Biochemist: The target is queuine tRNA-ribosyltransferase from a Synergistaceae bacterium: MFDCVLPTRNGRNGTLLTARGPINIKSKIYERDFSPLDPECDCYACRTFSRAYIRHLYRTGEILASRLCSWHNLRFLVALAEKMRQAILDGTFPAFREDFTASYASGSGE

The starting nanobody, numbered sequentially along its chain, is: QVQLQESGGGSVQAGGSLRLSCVASGSISGDNPMDWYRQAPGKQRELVAGITRRGSTLYGDFVKGRFTISRDNAKNTVYLQMDSLKPEDTAVYYCAALREDSYYGIEHYWGHGTQVTVSS

A model of the two together, with the target as the first chain:
Amino acid sequence: MFDCVLPTRNGRNGTLLTARGPINIKSKIYERDFSPLDPECDCYACRTFSRAYIRHLYRTGEILASRLCSWHNLRFLVALAEKMRQAILDGTFPAFREDFTASYASGSGE
Amino acid sequence: QVQLQESGGGSVQAGGSLRLSCVASGSISGDNPMDWYRQAPGKQRELVAGITRRGSTLYGDFVKGRFTISRDNAKNTVYLQMDSLKPEDTAVYYCAALREDSYYGIEHYWGHGTQVTVSS
């Protein structure tokens, strides 16, 4: 994982990390997207707020939006690190890396 | 602490109008992000409308221009004007305020809800 991005910097910029790649939550394509931030995540922000709602907060400069996105990004990276550790212990890390990299690259640009 | 009190609910015929009000008091100002949610029996709570500190608004897809959120900061009150009501709008409507809590981060504070019933 050679291009990890700091969760707090990405939260300020509106970059939301997902297993299917980063998304810019401030993008107009999420203006009416009421699905969870990351449907595969159970952090507080993902359980509580939709993409459209967080975008709405960002567009008006609400500092709360950046805190919510940073919270998710940190949880994503912690969960990823744990999955990597387990794959190393299980001897399955090369397969894990290939699968993750393929999925992460396929979602870029959302 | 923070108290939210909804009013203005009731029964109307389809096509009618209602105006909901939510007065905020306690340790919250009228300029926090404030929202209206609704929950029908057997359904999950869903966002109806939100208004930010700076007055920008967001509406759920099902609103389709029928509802208008507004606020009066001098009265610490947020309103939801509901026009062209449909039976599908029948639900309990909740006011919510989004506030930063230094210990728990960011919290919704909820009112008790007000019933809106739209008959065909």

Structural biologist: Every structure and effect on binding here is a model's prediction, presumably a reasonable guess, but not a measurement.

Biochemist: The first design is Ser102→Gly, in the binder's CDR3, where the serine has no lasting contact with the target. Is predicted binding increased, decreased or unchanged?

Structural biologist: Increased, so this becomes the parent. Gly102 makes no steady contact either, but binder Tyr104 now meets target Tyr44, and the backbone of binder Tyr59 hydrogen-bonds to target Arg32. Glycine's flexibility may help the loop settle.

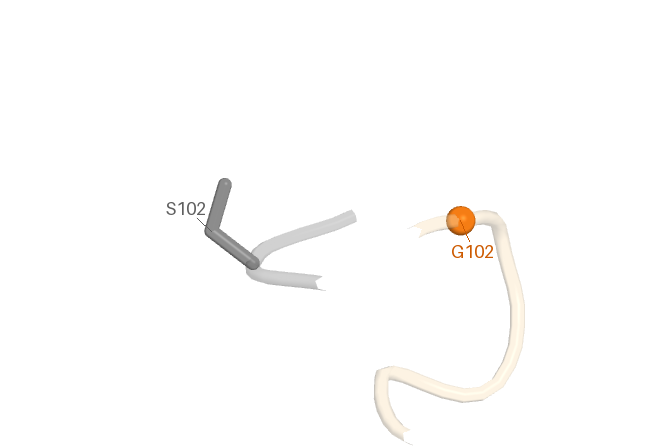
Ser102→Gly, with the old side chain gray and the new residue orange; target residues, blue in the close-ups, are too distant to appear here. Dashes in these pictures mark polar contacts in a single prediction; the text follows the consensus of the predictions, so the two can differ.

Biochemist: Next come Tyr104→Arg and Ile106→Thr in CDR3. Tyr104 touches target Tyr44, while Ile106 hydrogen-bonds to it through the backbone and rests against target Leu64, Arg67 and Leu68. Better, worse or a tie?

Structural biologist: Far worse in the prediction, with no reliable placement of the binder. Both mutations add polarity at a largely hydrophobic patch, and either could be responsible.

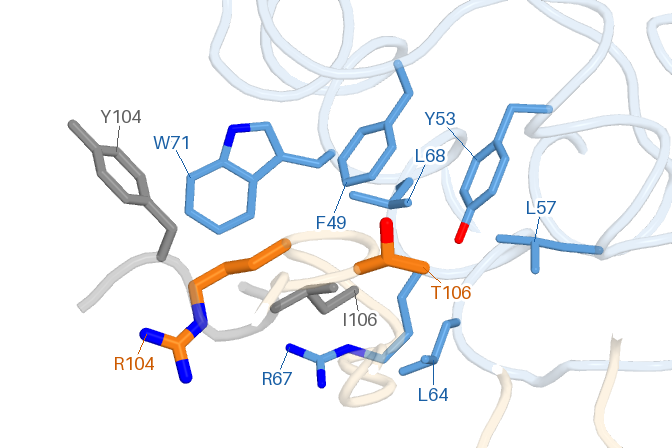
Tyr104→Arg and Ile106→Thr laid onto the parent's pose, near target Leu64, Arg67 and Leu68.

Biochemist: Take Pro33→Trp in CDR1 with Tyr104→Thr. The proline sits against target Leu57, Glu62 and Leu64, the tyrosine against target Tyr44. Should I expect binding to stay intact or change?

Structural biologist: Expect a large change for the worse. The model cannot settle on a complex. Tryptophan may be too bulky for the proline's niche, though losing the ring at 104 could also matter.

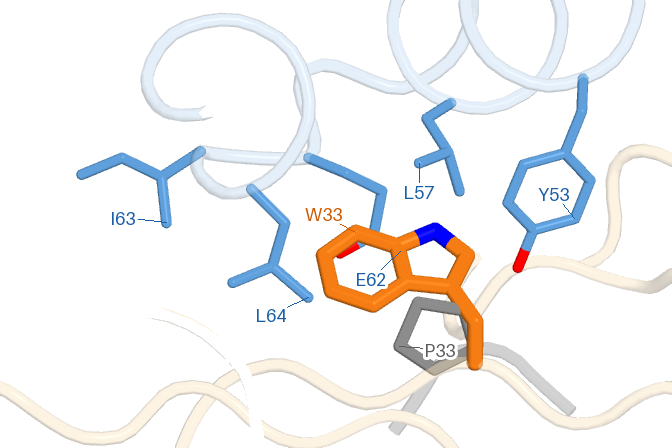
Pro33→Trp laid onto the parent's pose, beside target Leu57, Glu62 and Leu64.

Biochemist: How would you classify Leu58→Ile with Leu98→Ile? Leu58, in CDR2, contacts target Phe34, Ala52, Tyr53 and His56. Leu98, in CDR3, contacts target Phe49, Tyr53 and Leu64.

Structural biologist: Predicted binding is greatly decreased, and the docking becomes uncertain. Isoleucine is just as greasy but branches nearer the backbone, so shape probably matters at one or both sites.

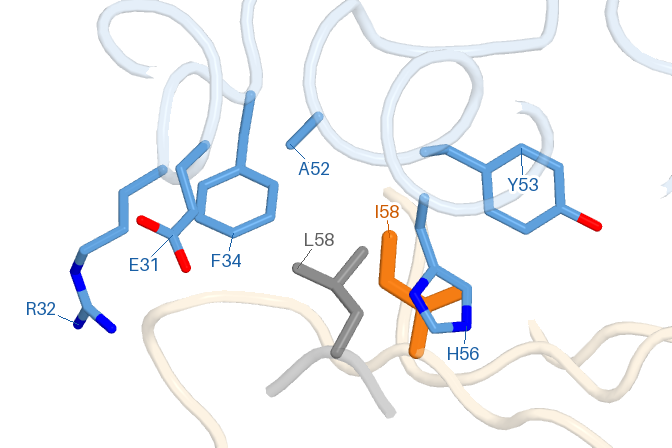
Leu58→Ile among target Phe34, Ala52, Tyr53 and His56.

Biochemist: What verdict does Ile106→Phe get alone, replacing the side chain that lies on target Leu64, Arg67 and Leu68?

Structural biologist: Worse, by the prediction, and no dependable pose emerges. The larger ring may be hard to accommodate with the loops as they are in this parent.

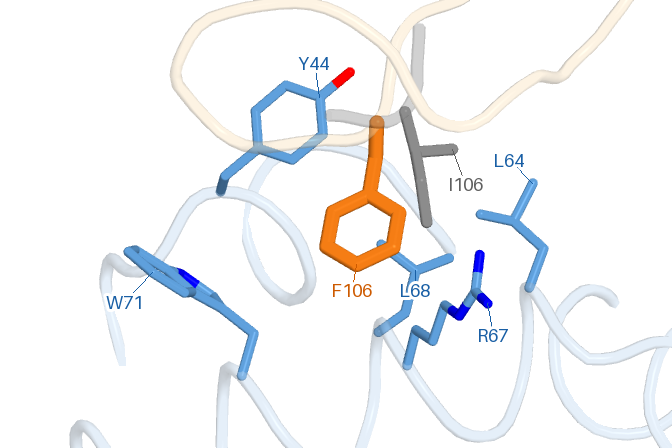
Ile106→Phe near target Tyr44, Leu64, Arg67, Leu68 and Trp71.

Biochemist: Now Leu58→Thr and His108→Thr. The leucine nestles by target Phe34, Ala52, Tyr53 and His56, and the CDR3 histidine touches target Phe49. Would binding hold steady or shift?

Structural biologist: It is predicted to shift sharply for the worse, leaving the binder's position unresolved. Threonine offers less surface to those aromatic rings, but I cannot separate the two mutations.

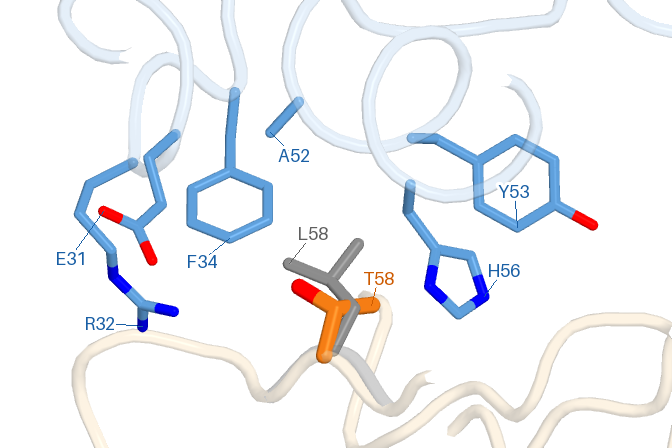
Leu58→Thr laid onto the parent's pose, by target Phe34, Ala52, Tyr53 and His56.

Biochemist: Consider Asp35→Asn in CDR1 and Glu107→Asp in CDR3. Asp35 lies against target Tyr53 and hydrogen-bonds to it, while Glu107 only grazes target Tyr44. Does binding rise, fall or stay level?

Structural biologist: Predicted binding falls, without a trustworthy pose. A carboxylate generally accepts a tyrosine's hydrogen bond better than an amide does, so I suspect Asn35, though it is not tested alone.

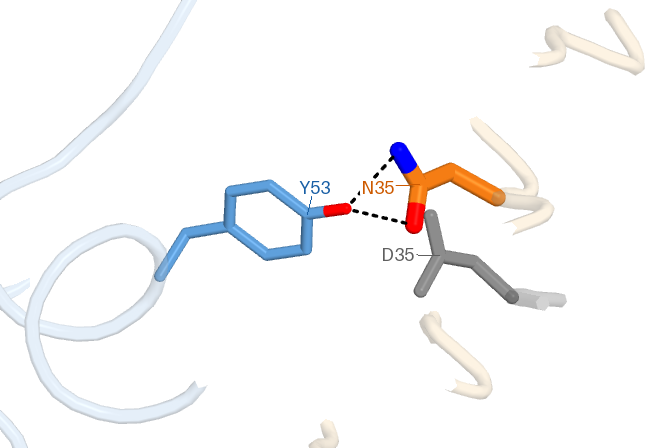
Asp35→Asn beside target Tyr53.

Biochemist: Ile51→Leu alters a CDR2 residue that just brushes target His56. Better, worse or level?

Structural biologist: Far worse, as modelled, with no convincing complex. So faint a contact doesn't explain that. Perhaps the isoleucine supports CDR2 from within.

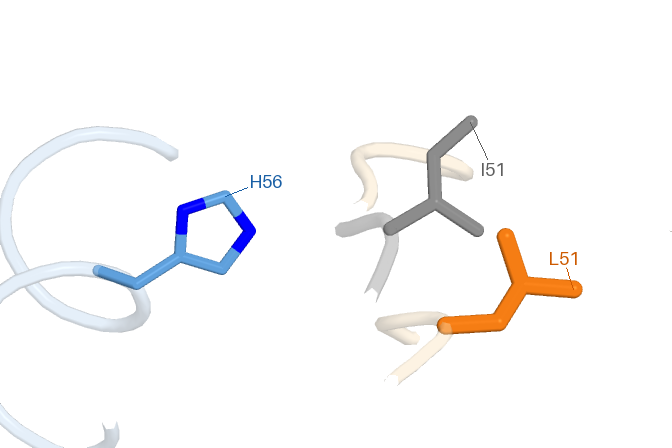
Ile51→Leu near target His56.

Biochemist: Then Leu98→Ser with Ile106→Val. Leu98 meets target Phe49, Tyr53 and Leu64. Ile106 meets target Leu64, Arg67 and Leu68, with its backbone bonded to target Tyr44. Should I expect any change?

Structural biologist: Yes, a large predicted loss, and the binder finds no clear seat. Both side chains shrink, probably leaving the hydrophobic surface around target Leu64 poorly covered.

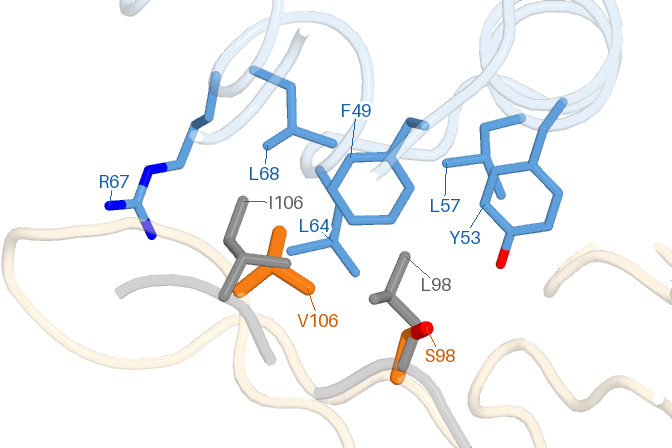
Leu98→Ser and Ile106→Val laid onto the parent's pose, by target Phe49, Tyr53, Leu64 and Leu68.

Biochemist: Classify Glu100→Leu with Tyr103→Phe, both in CDR3. Glu100 touches target Leu64 and Arg67, forming a salt bridge with the arginine. Tyr103 has no regular partner.

Structural biologist: Predicted binding is increased, and this is the new parent. Leu100 lies against target Ile63, Leu64 and Arg67, which Phe103 just brushes. Binder Arg53 loses its backbone hydrogen bond to target Glu62, and binder Tyr104 leaves target Tyr44. Hydrophobic packing may be worth more than the salt bridge, although the mutations share the credit.

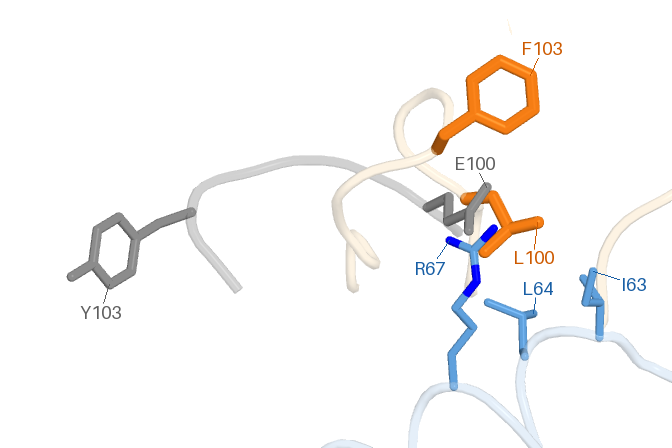
Glu100→Leu and Tyr103→Phe with target Ile63, Leu64 and Arg67.

Biochemist: How would you tag Asn32→Ser, at a CDR1 position with no steady target contact?

Structural biologist: A predicted tie, so the parent stays. Serine makes no lasting contact either, which probably explains the indifference.

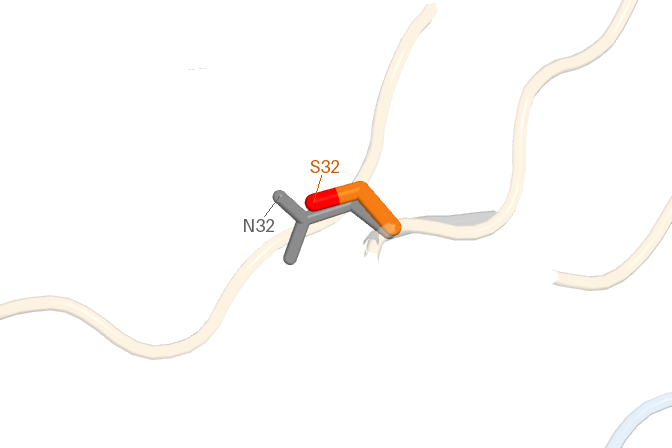
Asn32→Ser, with no target residue close enough to draw.

Biochemist: Next, Asp101→Glu and Ile106→Phe in CDR3. Asp101 has no stable contact, and Ile106 rests on target Leu64, Arg67 and Leu68. Is binding left intact or altered?

Structural biologist: Altered for the worse, the model suggests. Glu101 finds no partner. Phe106 keeps the isoleucine's contacts and adds packing and a backbone hydrogen bond with target Tyr44, while binder Arg53 regains its bond to target Glu62. However, binder Leu98 loses target Tyr53, and binder Leu100 loses target Ile63. The ring may fit at its neighbors' expense.

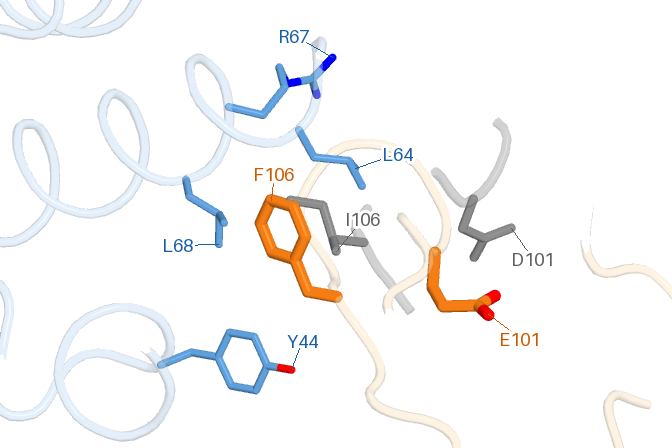
Asp101→Glu and Ile106→Phe with target Tyr44, Leu64, Arg67 and Leu68.

Biochemist: What about Pro33→Val with Ile106→Phe? In the parent, Pro33 touches target Leu57 and Leu64, and Ile106 touches target Leu64, Arg67 and Leu68. Increased, decreased or unchanged?

Structural biologist: Greatly increased in the prediction, making this the parent. Val33 keeps both leucines and adds target Glu62. Phe106 now sits against target Tyr44, Leu68 and Trp71, an aromatic setting that should suit it. Binder Ser56 gains target Thr60 and binder His108 gains target Tyr44, while binder Thr52 loses a hydrogen bond to target Thr60 and binder Leu58 loses target Ala52. Given phenylalanine's earlier results, valine may allow it a better fit, but Val33 is never tested alone.

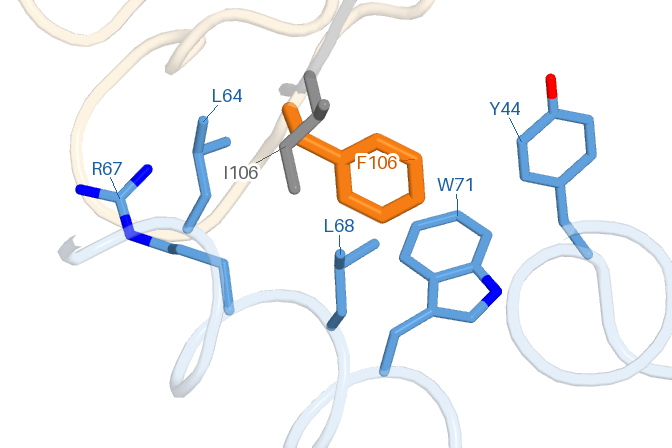
Ile106→Phe with target Tyr44, Leu64, Arg67, Leu68 and Trp71.

Biochemist: Now Asp101→Glu alone, where the aspartate only skims target Arg67. Better, worse or a tie?

Structural biologist: A tie in predicted binding, so it is not kept. Glu101 forms a backbone hydrogen bond with target Arg67, but the longer side chain seems to add little.

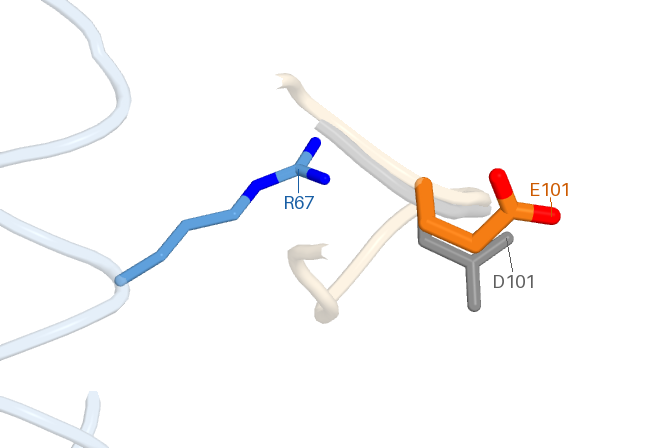
Asp101→Glu beside target Arg67.

Biochemist: Glu107→Arg reverses a CDR3 charge that has no persistent target contact in this parent. Should I expect binding to change?

Structural biologist: Expect it to remain about the same, and the parent stands. Arginine also stays clear of the target, so the charge here probably matters little.

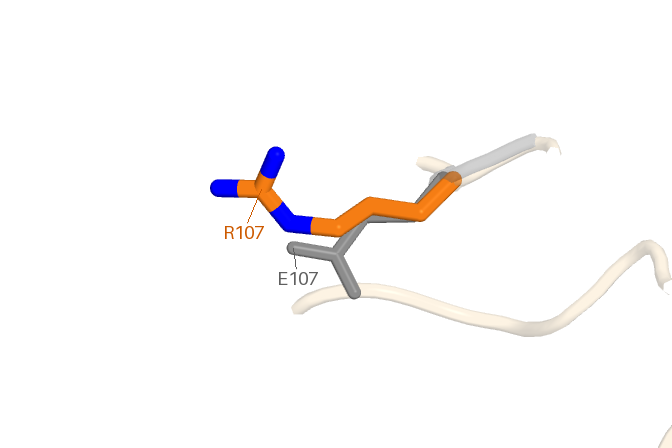
Glu107→Arg, with no target residue near enough to show.

Biochemist: Leu100→Gln replaces the side chain lying against target Ile63, Leu64 and Arg67. Does binding go up, go down or hold?

Structural biologist: Predicted binding goes far down, and the pose becomes unreliable. Glutamine offers neither leucine's hydrophobic tip nor the original glutamate's salt bridge, which may leave it poorly matched here.

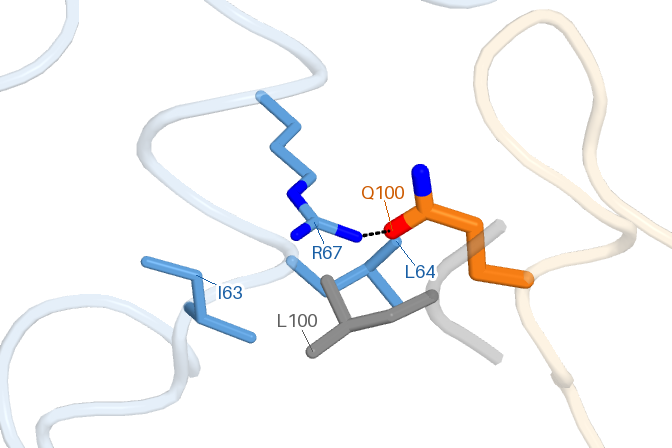
Leu100→Gln by target Ile63, Leu64 and Arg67.

Biochemist: Give me a verdict on Arg99→Ser with Asp101→Glu. In CDR3, Arg99 lightly touches target Leu64, and Asp101 lightly touches target Arg67.

Structural biologist: Worse, as predicted binding goes. Ser99 still grazes target Leu64, but Glu101 has no steady contact. The backbones of binder Gly102 and Phe103 lose their hydrogen bonds to target Arg67, and binder Val33 loses target Leu64. Since Glu101 alone ties, Ser99 or the pairing probably unsettles the loop.

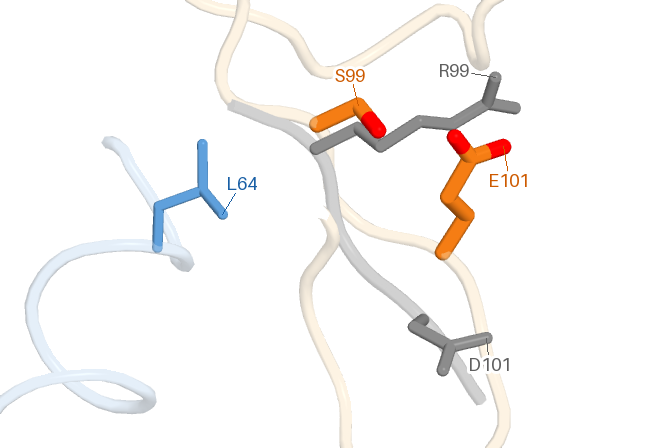
Arg99→Ser and Asp101→Glu with target Leu64.

Biochemist: Then Tyr59→His in CDR2 with Phe106→Leu. Tyr59's backbone hydrogen-bonds to target Arg32, and Phe106 contacts target Tyr44, Leu68 and Trp71. Would you expect binding to stay as it is?

Structural biologist: No, I would expect it to be much weaker. His59 keeps the backbone bond. Leu106 retains target Leu68 and Trp71 and picks up Leu64 and Arg67, but loses Tyr44. The missing aromatic contact is a plausible cause, though histidine may contribute.

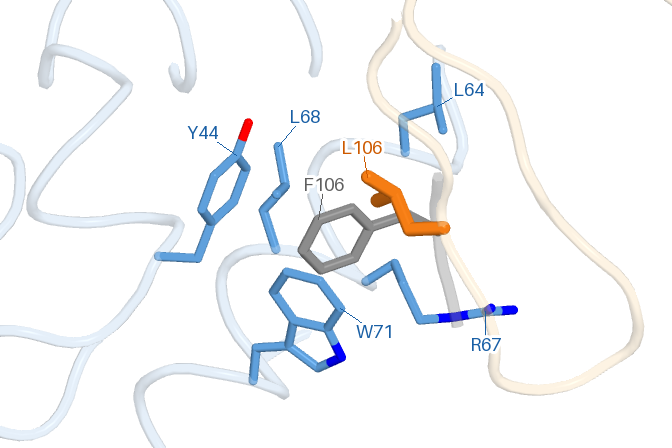
Phe106→Leu with target Tyr44, Leu64, Arg67, Leu68 and Trp71.

Biochemist: How do you classify Asp31→Asn with Arg99→Ser? Asp31, in CDR1, sits near the like charge of target Glu62, and Arg99 skims target Leu64.

Structural biologist: Predicted binding is essentially unchanged, so neither is kept. Asn31 and Ser99 both brush target Leu64, while binder Val33 loses it. Relieving the repulsion may offset a cost of Ser99, or both may matter little.

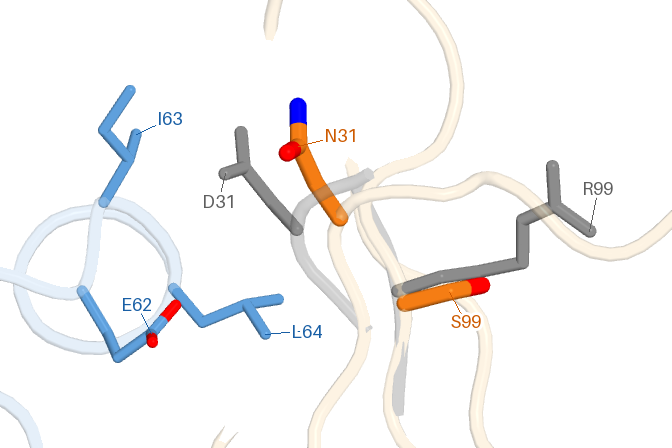
Asp31→Asn and Arg99→Ser with target Glu62, Ile63 and Leu64.

Biochemist: Which design is best overall?

Structural biologist: The one carrying Pro33→Val, Glu100→Leu, Ser102→Gly, Tyr103→Phe and Ile106→Phe. It is predicted to bind far better than the start, with a confidently modelled interface: QVQLQESGGGSVQAGGSLRLSCVASGSISGDNVMDWYRQAPGKQRELVAGITRRGSTLYGDFVKGRFTISRDNAKNTVYLQMDSLKPEDTAVYYCAALRLDGFYGFEHYWGHGTQVTVSS

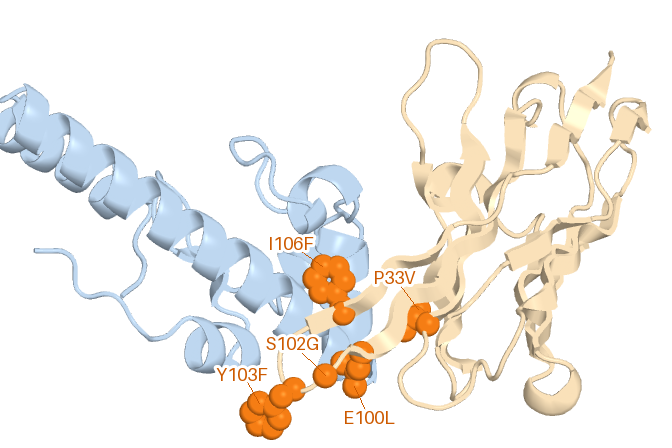
The final complex, target pale blue and binder pale orange, with side chains that differ from the start as orange spheres.

Biochemist: What does this target want from a binder?

Structural biologist: The predictions favor closely fitted hydrophobic side chains. Binder Leu58 covers target Phe34, Tyr53 and His56, Leu98 covers target Phe49, Tyr53 and Leu64, and Leu100 covers target Ile63, Leu64 and Arg67. An aromatic ring at binder position 106 suits target Tyr44, Leu68 and Trp71, but is favored only alongside the compact Val33, which lies by target Leu57 and Leu64.

Polar contacts complete the modelled interface. Binder Asp35 hydrogen-bonds to target Tyr53, and Asp61 forms a salt bridge with target Arg32. Binder His108 and Trp110 hydrogen-bond to target Tyr44, while the CDR3 backbone at Gly102, Phe103 and Gly105 holds target Arg67.

The predictions disfavor glutamine at binder position 100 and leucine at 51. With less certainty, because the mutations come in pairs, they also argue against shrinking or reshaping the leucines at 58 and 98, a smaller or polar residue at 106, great bulk at 33 and losing the charge at 35. Binder positions 32, 101 and 107 tolerate the substitutions tested singly, but offer no predicted gain.